# Reshaping a minibinder against a Rib/alpha-like domain

The binder covered a surface of strands and an adjoining loop, where prolines and valines lay among charged side chains. This surface belongs to a Rib/alpha-like domain-containing protein from Ligilactobacillus.

Target sequence: ELEVTYPDGSKDVVEVPVKVGTDAEAMTPTVRPAVEVALNGELKPTDVLSTDLPKDTQLSWKTPVDTTKAGHQTGELEVTYPDGSKDVVKVPVKVGTDAEAMTPTVR

Starting minibinder, 79 residues: GPKLPEEYLAEMLAIVENADGSPDELRATMEEMVGNIPDSEAILEVLVTALNKAKSEELEAVTIEIIFEVMDEYEAENQ

The predicted pose of the binder on its target:
């Protein structure tokens, strides 16, 4: 609340609009440490987060991880909260192979 | 004595929670932690926490790079 004094000395109490925070501003989705998936494996959005999220939260890949390619990939998971607000979380993923195609990466 | 993982995390958060945080300072702090703490799982937990709080793409990129380096070094040592 604010009190406003006009030039004639009268006063008014003005309801200050307070922006209500969004679910995205209130929540911090957390990626699981060391996300790995087998070559040609399945990586569901629920496999990569360690945070409980509000009911009816939608998860989708903004940038999916291609599990047919071994190596380092960074996916982007879009979290859509029930109020329609969104977070995008970067997800580092190591895709492995049976043949150890994950030999040390030469930079 | 040597810093604990939560002490490194506090230093990293001071950098990553500022959009103007220095990627070079962040990298130096992370590399110091990796060099001083032998427990890779503890290190990775700190790194993903910092990633989640990072306020710029440059800070995210540094963090992701270090995460992969730790994962690769752990795997190489066990092969």
């Amino acid at each position: 609340e604010l009190e406003v004094t006009y030039p004639d000395g009268s006063k008014d109490v003005v309801e200050v609009p307070v922006k209500v925070g969004t679910d995205a501003e209130a929540m911090t989705p957390t990626v699981r440490p060391a996300v790995e998936v087998a070559l040609n494996g399945e990586l569901k959005p629920t496999d990569v987060l360690s945070t409980d999220l509000p009911k009816d939260t939608q998860l989708s890949w903004k940038t999916p991880v291609d599990t047919t390619k071994a190596g380092h990939q960074t996916g982007e998971l879009e979290v859509t909260y029930p109020d329609g607000s969104k977070d995008v979380v970067k997800v580092p993923v190591k895709v492995g192979t049976d043949a150890e195609a994950m030999t040390p990466t030469v930079r | 004595g040597p810093k604990l993982p939560e002490e490194y995390l506090a230093e990293m958060l001071a950098i990553v929670e500022n959009a103007d945080g220095s990627p070079d300072e962040l990298r130096a702090t992370m590399e110091e932690m990796v060099g001083n703490i032998p427990d890779s799982e503890a290190i990775l937990e700190v790194l993903v926490t910092a990633l989640n709080k990072a306020k710029s793409e440059e800070l995210e990129a540094v963090t992701i790079e270090i995460i992969f380096e730790v994962m690769d070094e752990y795997e190489a040592e066990n092969q």

All structures and binding outcomes here came from computational prediction, not measurement.

Binder helix 3 lay across target P33 and reached toward T28 and P29. Helix 4 covered target P92 and H72, forming salt bridges with K90 and K94. Each mutant was compared with the parent sequence, the best design at that point. Changes always refer to binder residues.

## I64M/D72S

I64M/D72S ranked worse than the parent sequence. On helix 4, methionine met target T74 instead of P92, while the short, neutral serine gave up aspartate's hydrogen bond to H72 and salt bridge to K94. The binder also moved, and either change could have been responsible.

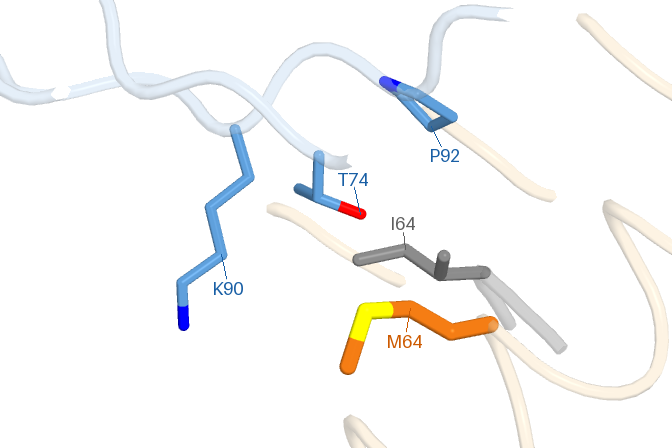
I64M near target T74, K90 and P92, with the old side chain gray, the new one orange and target residues blue. These views use one predicted model apiece and draw its polar contacts as dashes; the text counts only contacts that most of the models share.

## E45V/N52G/E75K

E45V/N52G/E75K ranked about level. Valine still touched target P33, but glycine lost the hydrogen bond to the P29 backbone. Reversing the charge at 75 exchanged a salt bridge with target K94 for one with E36, leaving two lysines close together. Gains and losses may have cancelled.

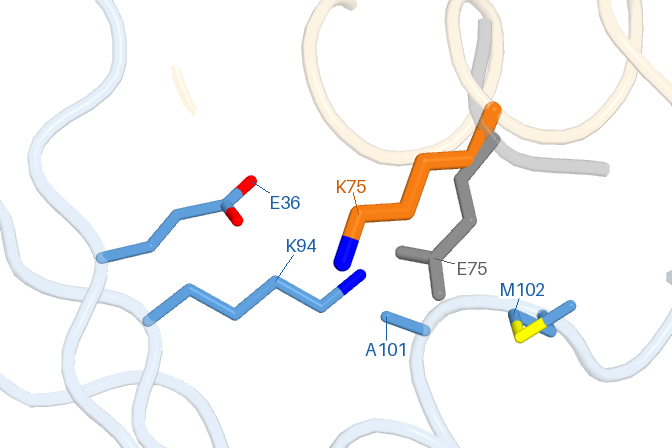
E75K near target E36 and K94.

## E60Q/F68H

Predicted binding hardly changed with E60Q/F68H. Neutral glutamine touched target K90 without the salt bridge. Histidine left P92 and V93 but stayed against target H72, hydrogen bonding to it through the backbone. The binder resettled with V48 against target P92, perhaps compensating.

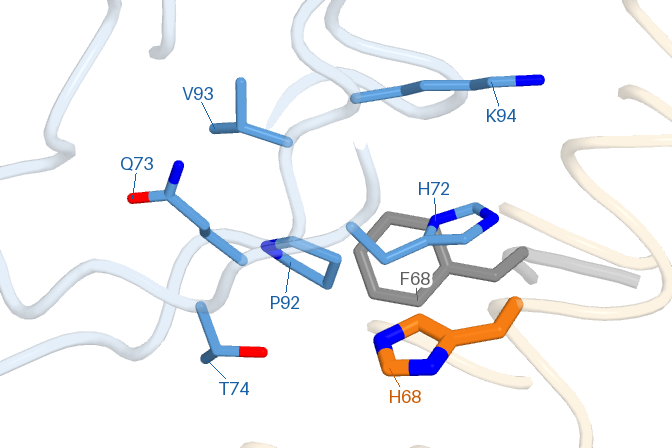
F68H near target H72, P92 and V93.

## E45S/F68M

E45S/F68M was comparable by the score. Serine only grazed target P33, and methionine kept H72 alone of phenylalanine's partners. The binder moved similarly, suggesting that it could adjust to losing the phenyl ring.

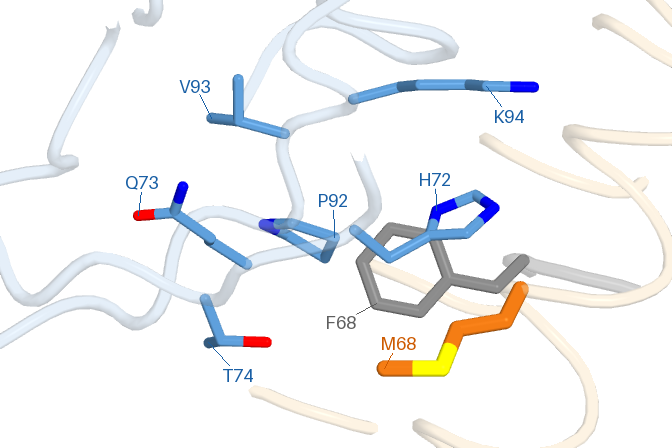
F68M near target H72, P92 and V93.

## E57D/I64V

The ranking held steady with E57D/I64V. Shortening both helix 4 side chains removed a marginal contact with target K90 and drew position 64 off P92. Meanwhile, binder N52 switched its hydrogen bond from the target's P29 backbone to that of K90.

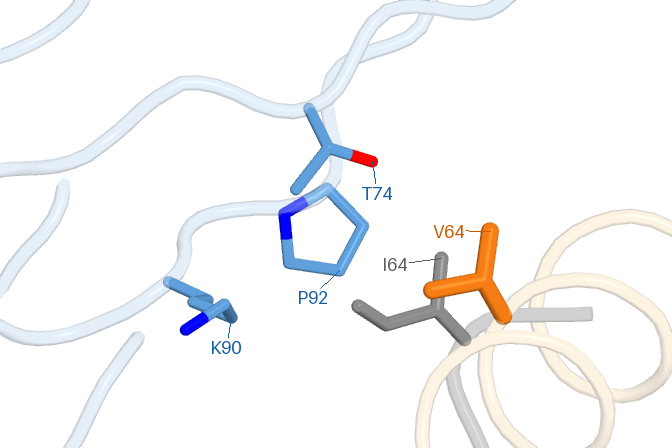
I64V near target T74, K90 and P92.

## I64L/F68E

I64L/F68E left predicted binding much the same. Leucine preserved the nonpolar contact with target P92, whereas glutamate touched only H72. The binder again repositioned, bringing V48 onto target P92.

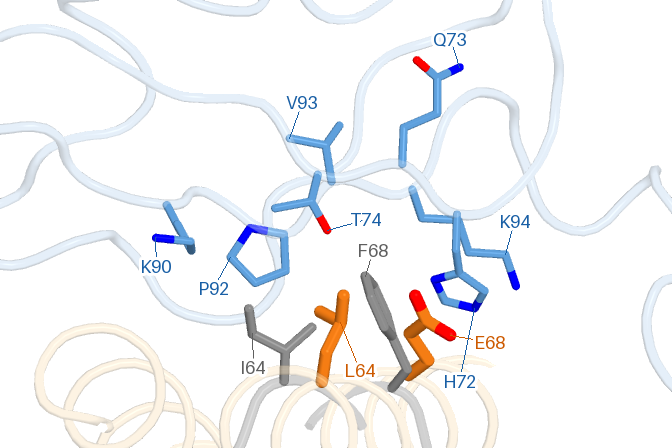
F68E and I64L near target H72, T74 and P92.

## L44F/M71I

L44F/M71I was predicted to diminish binding. Phenylalanine on helix 3 pressed against target P33 and A34, which leucine had only brushed. Branched isoleucine kept K94 but lost methionine's reach to A34 and E36, possibly outweighing the added contact.

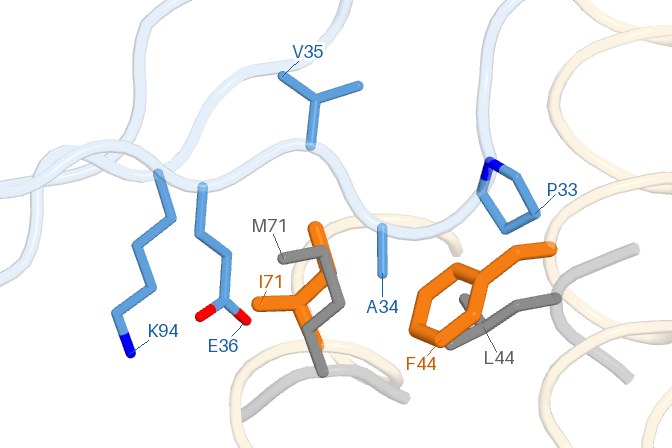
M71I and L44F near target P33, A34, E36 and K94.

## N52Q/I64L

N52Q/I64L was superior by the score and became the parent sequence. Glutamine, one carbon longer than asparagine, lay along target V89 and K90 and hydrogen bonded to the K90 backbone instead of P29. Leucine retained P92. Glutamine may have reached the strand more comfortably, though neither change was tested alone, and asparagine had made that bond in earlier mutants without benefit.

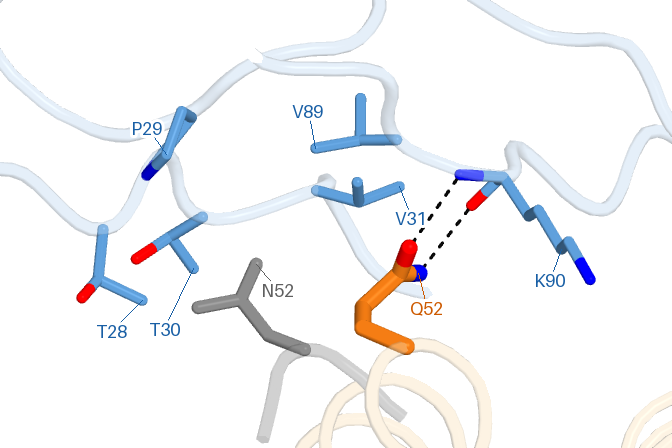
N52Q near target P29, V89 and K90.

## D24A/V48L

D24A/V48L ranked alongside the new parent sequence. Position 24, on helix 2, remained off the interface. The larger leucine added target P92 to its V31 contact, but contacts from binder L44 and E45 lapsed, as did the hydrogen bond from D72.

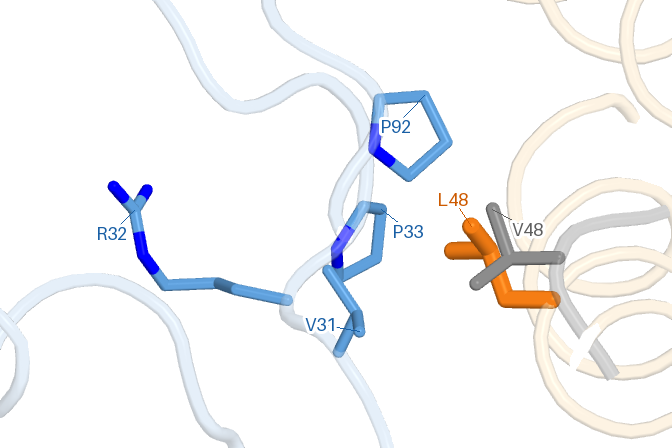
V48L near target V31, P33 and P92.

## E45R/F68Y/D72E

No clear difference in predicted binding followed E45R/F68Y/D72E. Arginine still met target P33. Tyrosine traded P92 for a hydrogen bond to target T74, and glutamate preserved the links to H72 and K94. The additional polar bond brought no evident net reward.

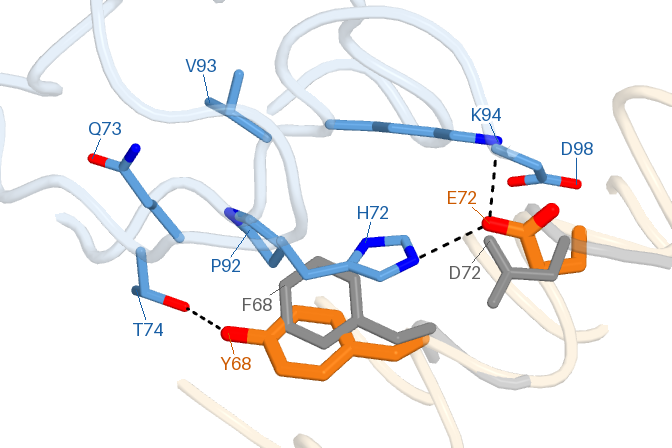
F68Y and D72E near target H72, T74 and K94.

## Q52D/Y74L

Q52D/Y74L was inferior by the score. The shorter, charged aspartate lost the hydrogen bond to the target's K90 backbone and only skimmed the strand. Binder position 74 had no lasting contact before or after, making the loss at 52 the likelier cause.

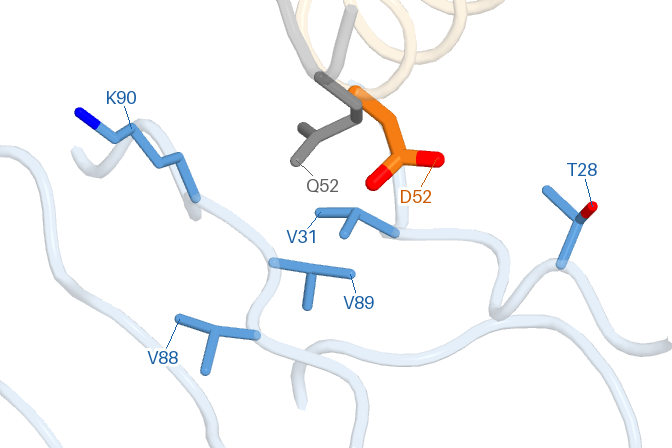
Q52D near target V89 and K90.

## E41K/V48L/I67T

E41K/V48L/I67T was predicted to boost binding and was carried forward. Lysine settled against target P33, previously only grazed. Leucine spanned V31, P33 and P92, while threonine kept P92, which binder M71 now also reached. Fuller coverage of the proline rings plausibly helped, but V48L had brought no gain alongside D24A, so credit stayed with the combination.

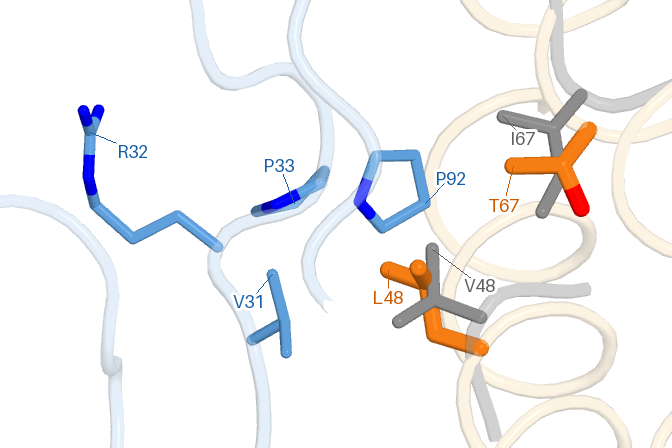
V48L and I67T near target V31, P33 and P92.

## L44I/L64M/F68L

L44I/L64M/F68L ranked far worse. The original side chains had covered target P33, T74, P92 and H72. Although all replacements were hydrophobic, the mutant could not be placed reliably on the target, leaving no contacts to interpret.

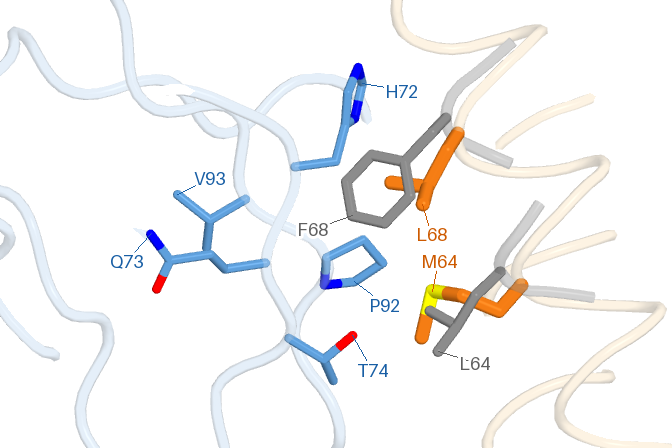
F68L and L64M near target H72, T74 and P92.

## M12T/D24E

Predicted binding diminished with M12T/D24E. These positions, on helices 1 and 2, lay away from the target. Binder L64 lost touch with target T74, but the contacts offered little explanation.

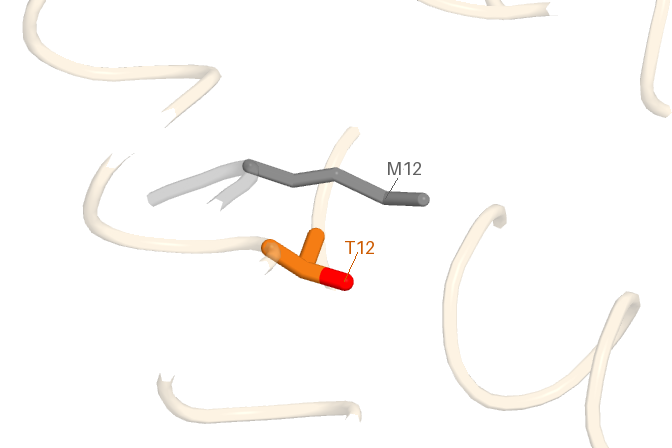
M12T, with the old binder laid onto the new pose and no target residue close enough to draw.

## L44F/L51M/E60D

L44F/L51M/E60D was markedly inferior by the score. Phenylalanine added target A34, methionine kept K90 and P92, and the shorter aspartate retained the K90 salt bridge with less side-chain contact. Elsewhere, binder K41 and L64 lost target P33 and P92, respectively. Disturbed coverage of the prolines may have contributed.

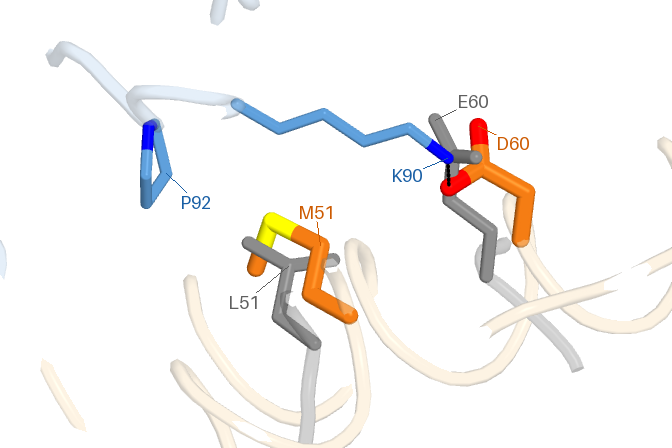
L51M and E60D near target K90 and P92.

## D20E/S22D/T67I

D20E/S22D/T67I ranked roughly even. The two loop positions stayed clear of the target. Restored isoleucine touched target P92 as threonine had, although binder M71 lost that contact. Threonine therefore seemed dispensable.

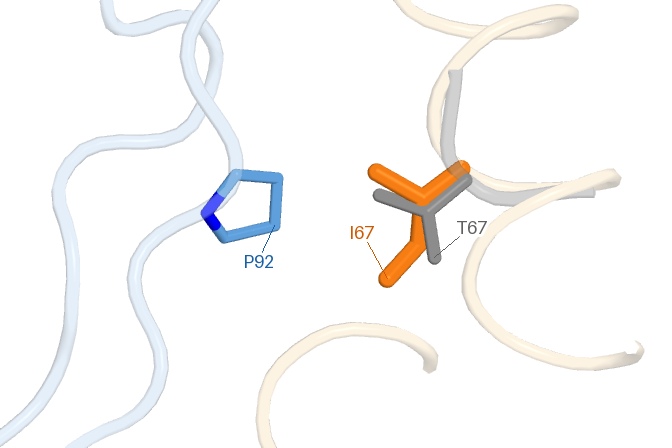
T67I beside target P92.

## L48F/M71L/E75Y

L48F/M71L/E75Y was predicted to diminish binding sharply. Phenylalanine added target R32, while leucine at 71 largely withdrew from A34 and P92. Tyrosine lay against A34, E36 and K94 and hydrogen bonded to the V35 backbone, but forfeited the K94 salt bridge. The new aromatic contacts apparently could not offset the losses, or the rings themselves fitted poorly.

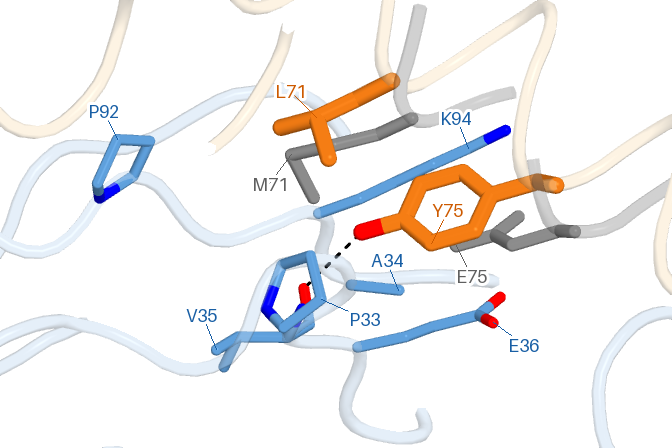
E75Y and M71L near target A34, V35, E36, P92 and K94.

## L44I/D72E

By the score, L44I/D72E was on a par with the parent sequence. Isoleucine maintained contact with target P33. Glutamate lost the K94 salt bridge and remained near the similarly negative D98, suggesting that this bridge was not essential.

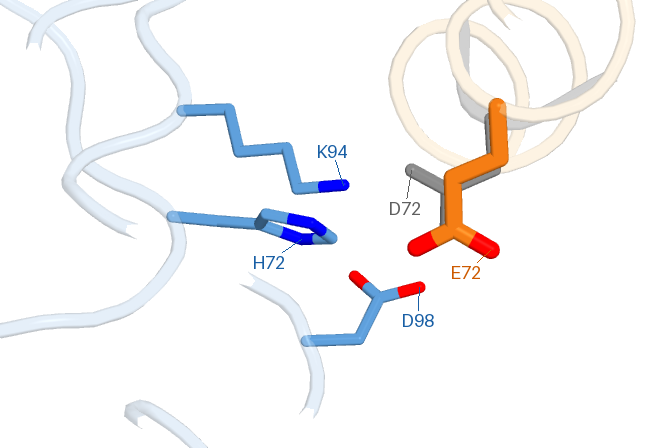
D72E near target H72, K94 and D98.

## M12T/E73M

M12T/E73M ranked better and replaced the parent sequence. Neither position, on helices 1 and 4, engaged the target before or after, so the contacts did not explain the gain. M12T had also appeared in a losing mutant, and neither change was isolated.

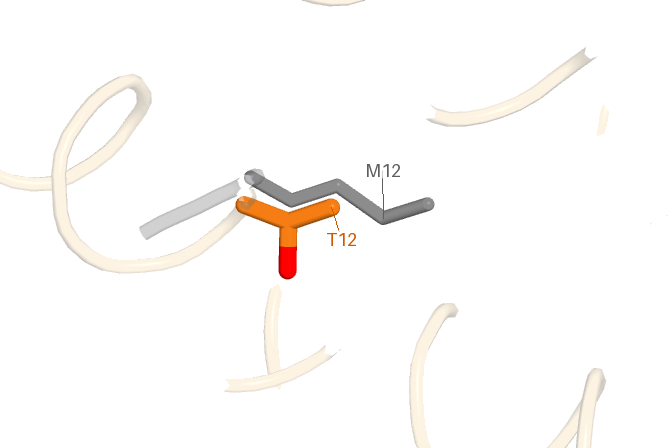
M12T, with no target residue close enough to draw.

## The final design

The last mutant was the best overall, ranking far better than the start with a confidently predicted interface. It carried M12T, E41K, V48L, N52Q, I64L, I67T and E73M.

Final sequence: GPKLPEEYLAETLAIVENADGSPDELRATMEEMVGNIPDSKAILEVLLTALQKAKSEELEAVTLEITFEVMDMYEAENQ

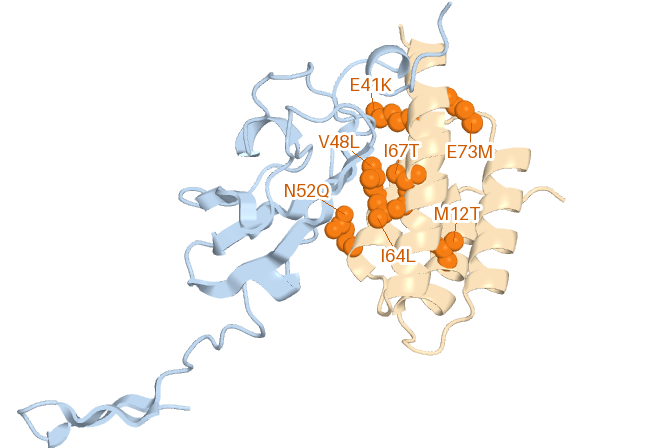
The final complex, with the target pale blue, the binder pale orange and side chains that differ from the start as orange spheres.

## What the predictions favor

The predictions favored largely nonpolar coverage of two target prolines. Binder K41, L44, L48 and Y74 surrounded P33, while L48, L51, L64, T67, F68 and M71 surrounded P92. Leucine at 48 bridged both. Position 67 accepted threonine or isoleucine, and 68 tolerated several replacements that kept contact with target H72.

Around this core, the preferred design used glutamine at 52 to hydrogen bond with the target's K90 backbone. Glutamates at 60 and 75 paired with target K90 and K94, although each bridge had been lost in an earlier mutant without a net penalty.

Changes to treat cautiously were aspartate at 52, serine at 72, phenylalanine at 44 or 48, methionine at 51 or 64, leucine at 68, aspartate at 60, tyrosine at 75, and isoleucine or leucine at 71. These appeared only in lower-ranked mutants, always with other changes, so individual blame remained uncertain. Overall, the predictions favored well-fitted aliphatic side chains over added aromatic bulk.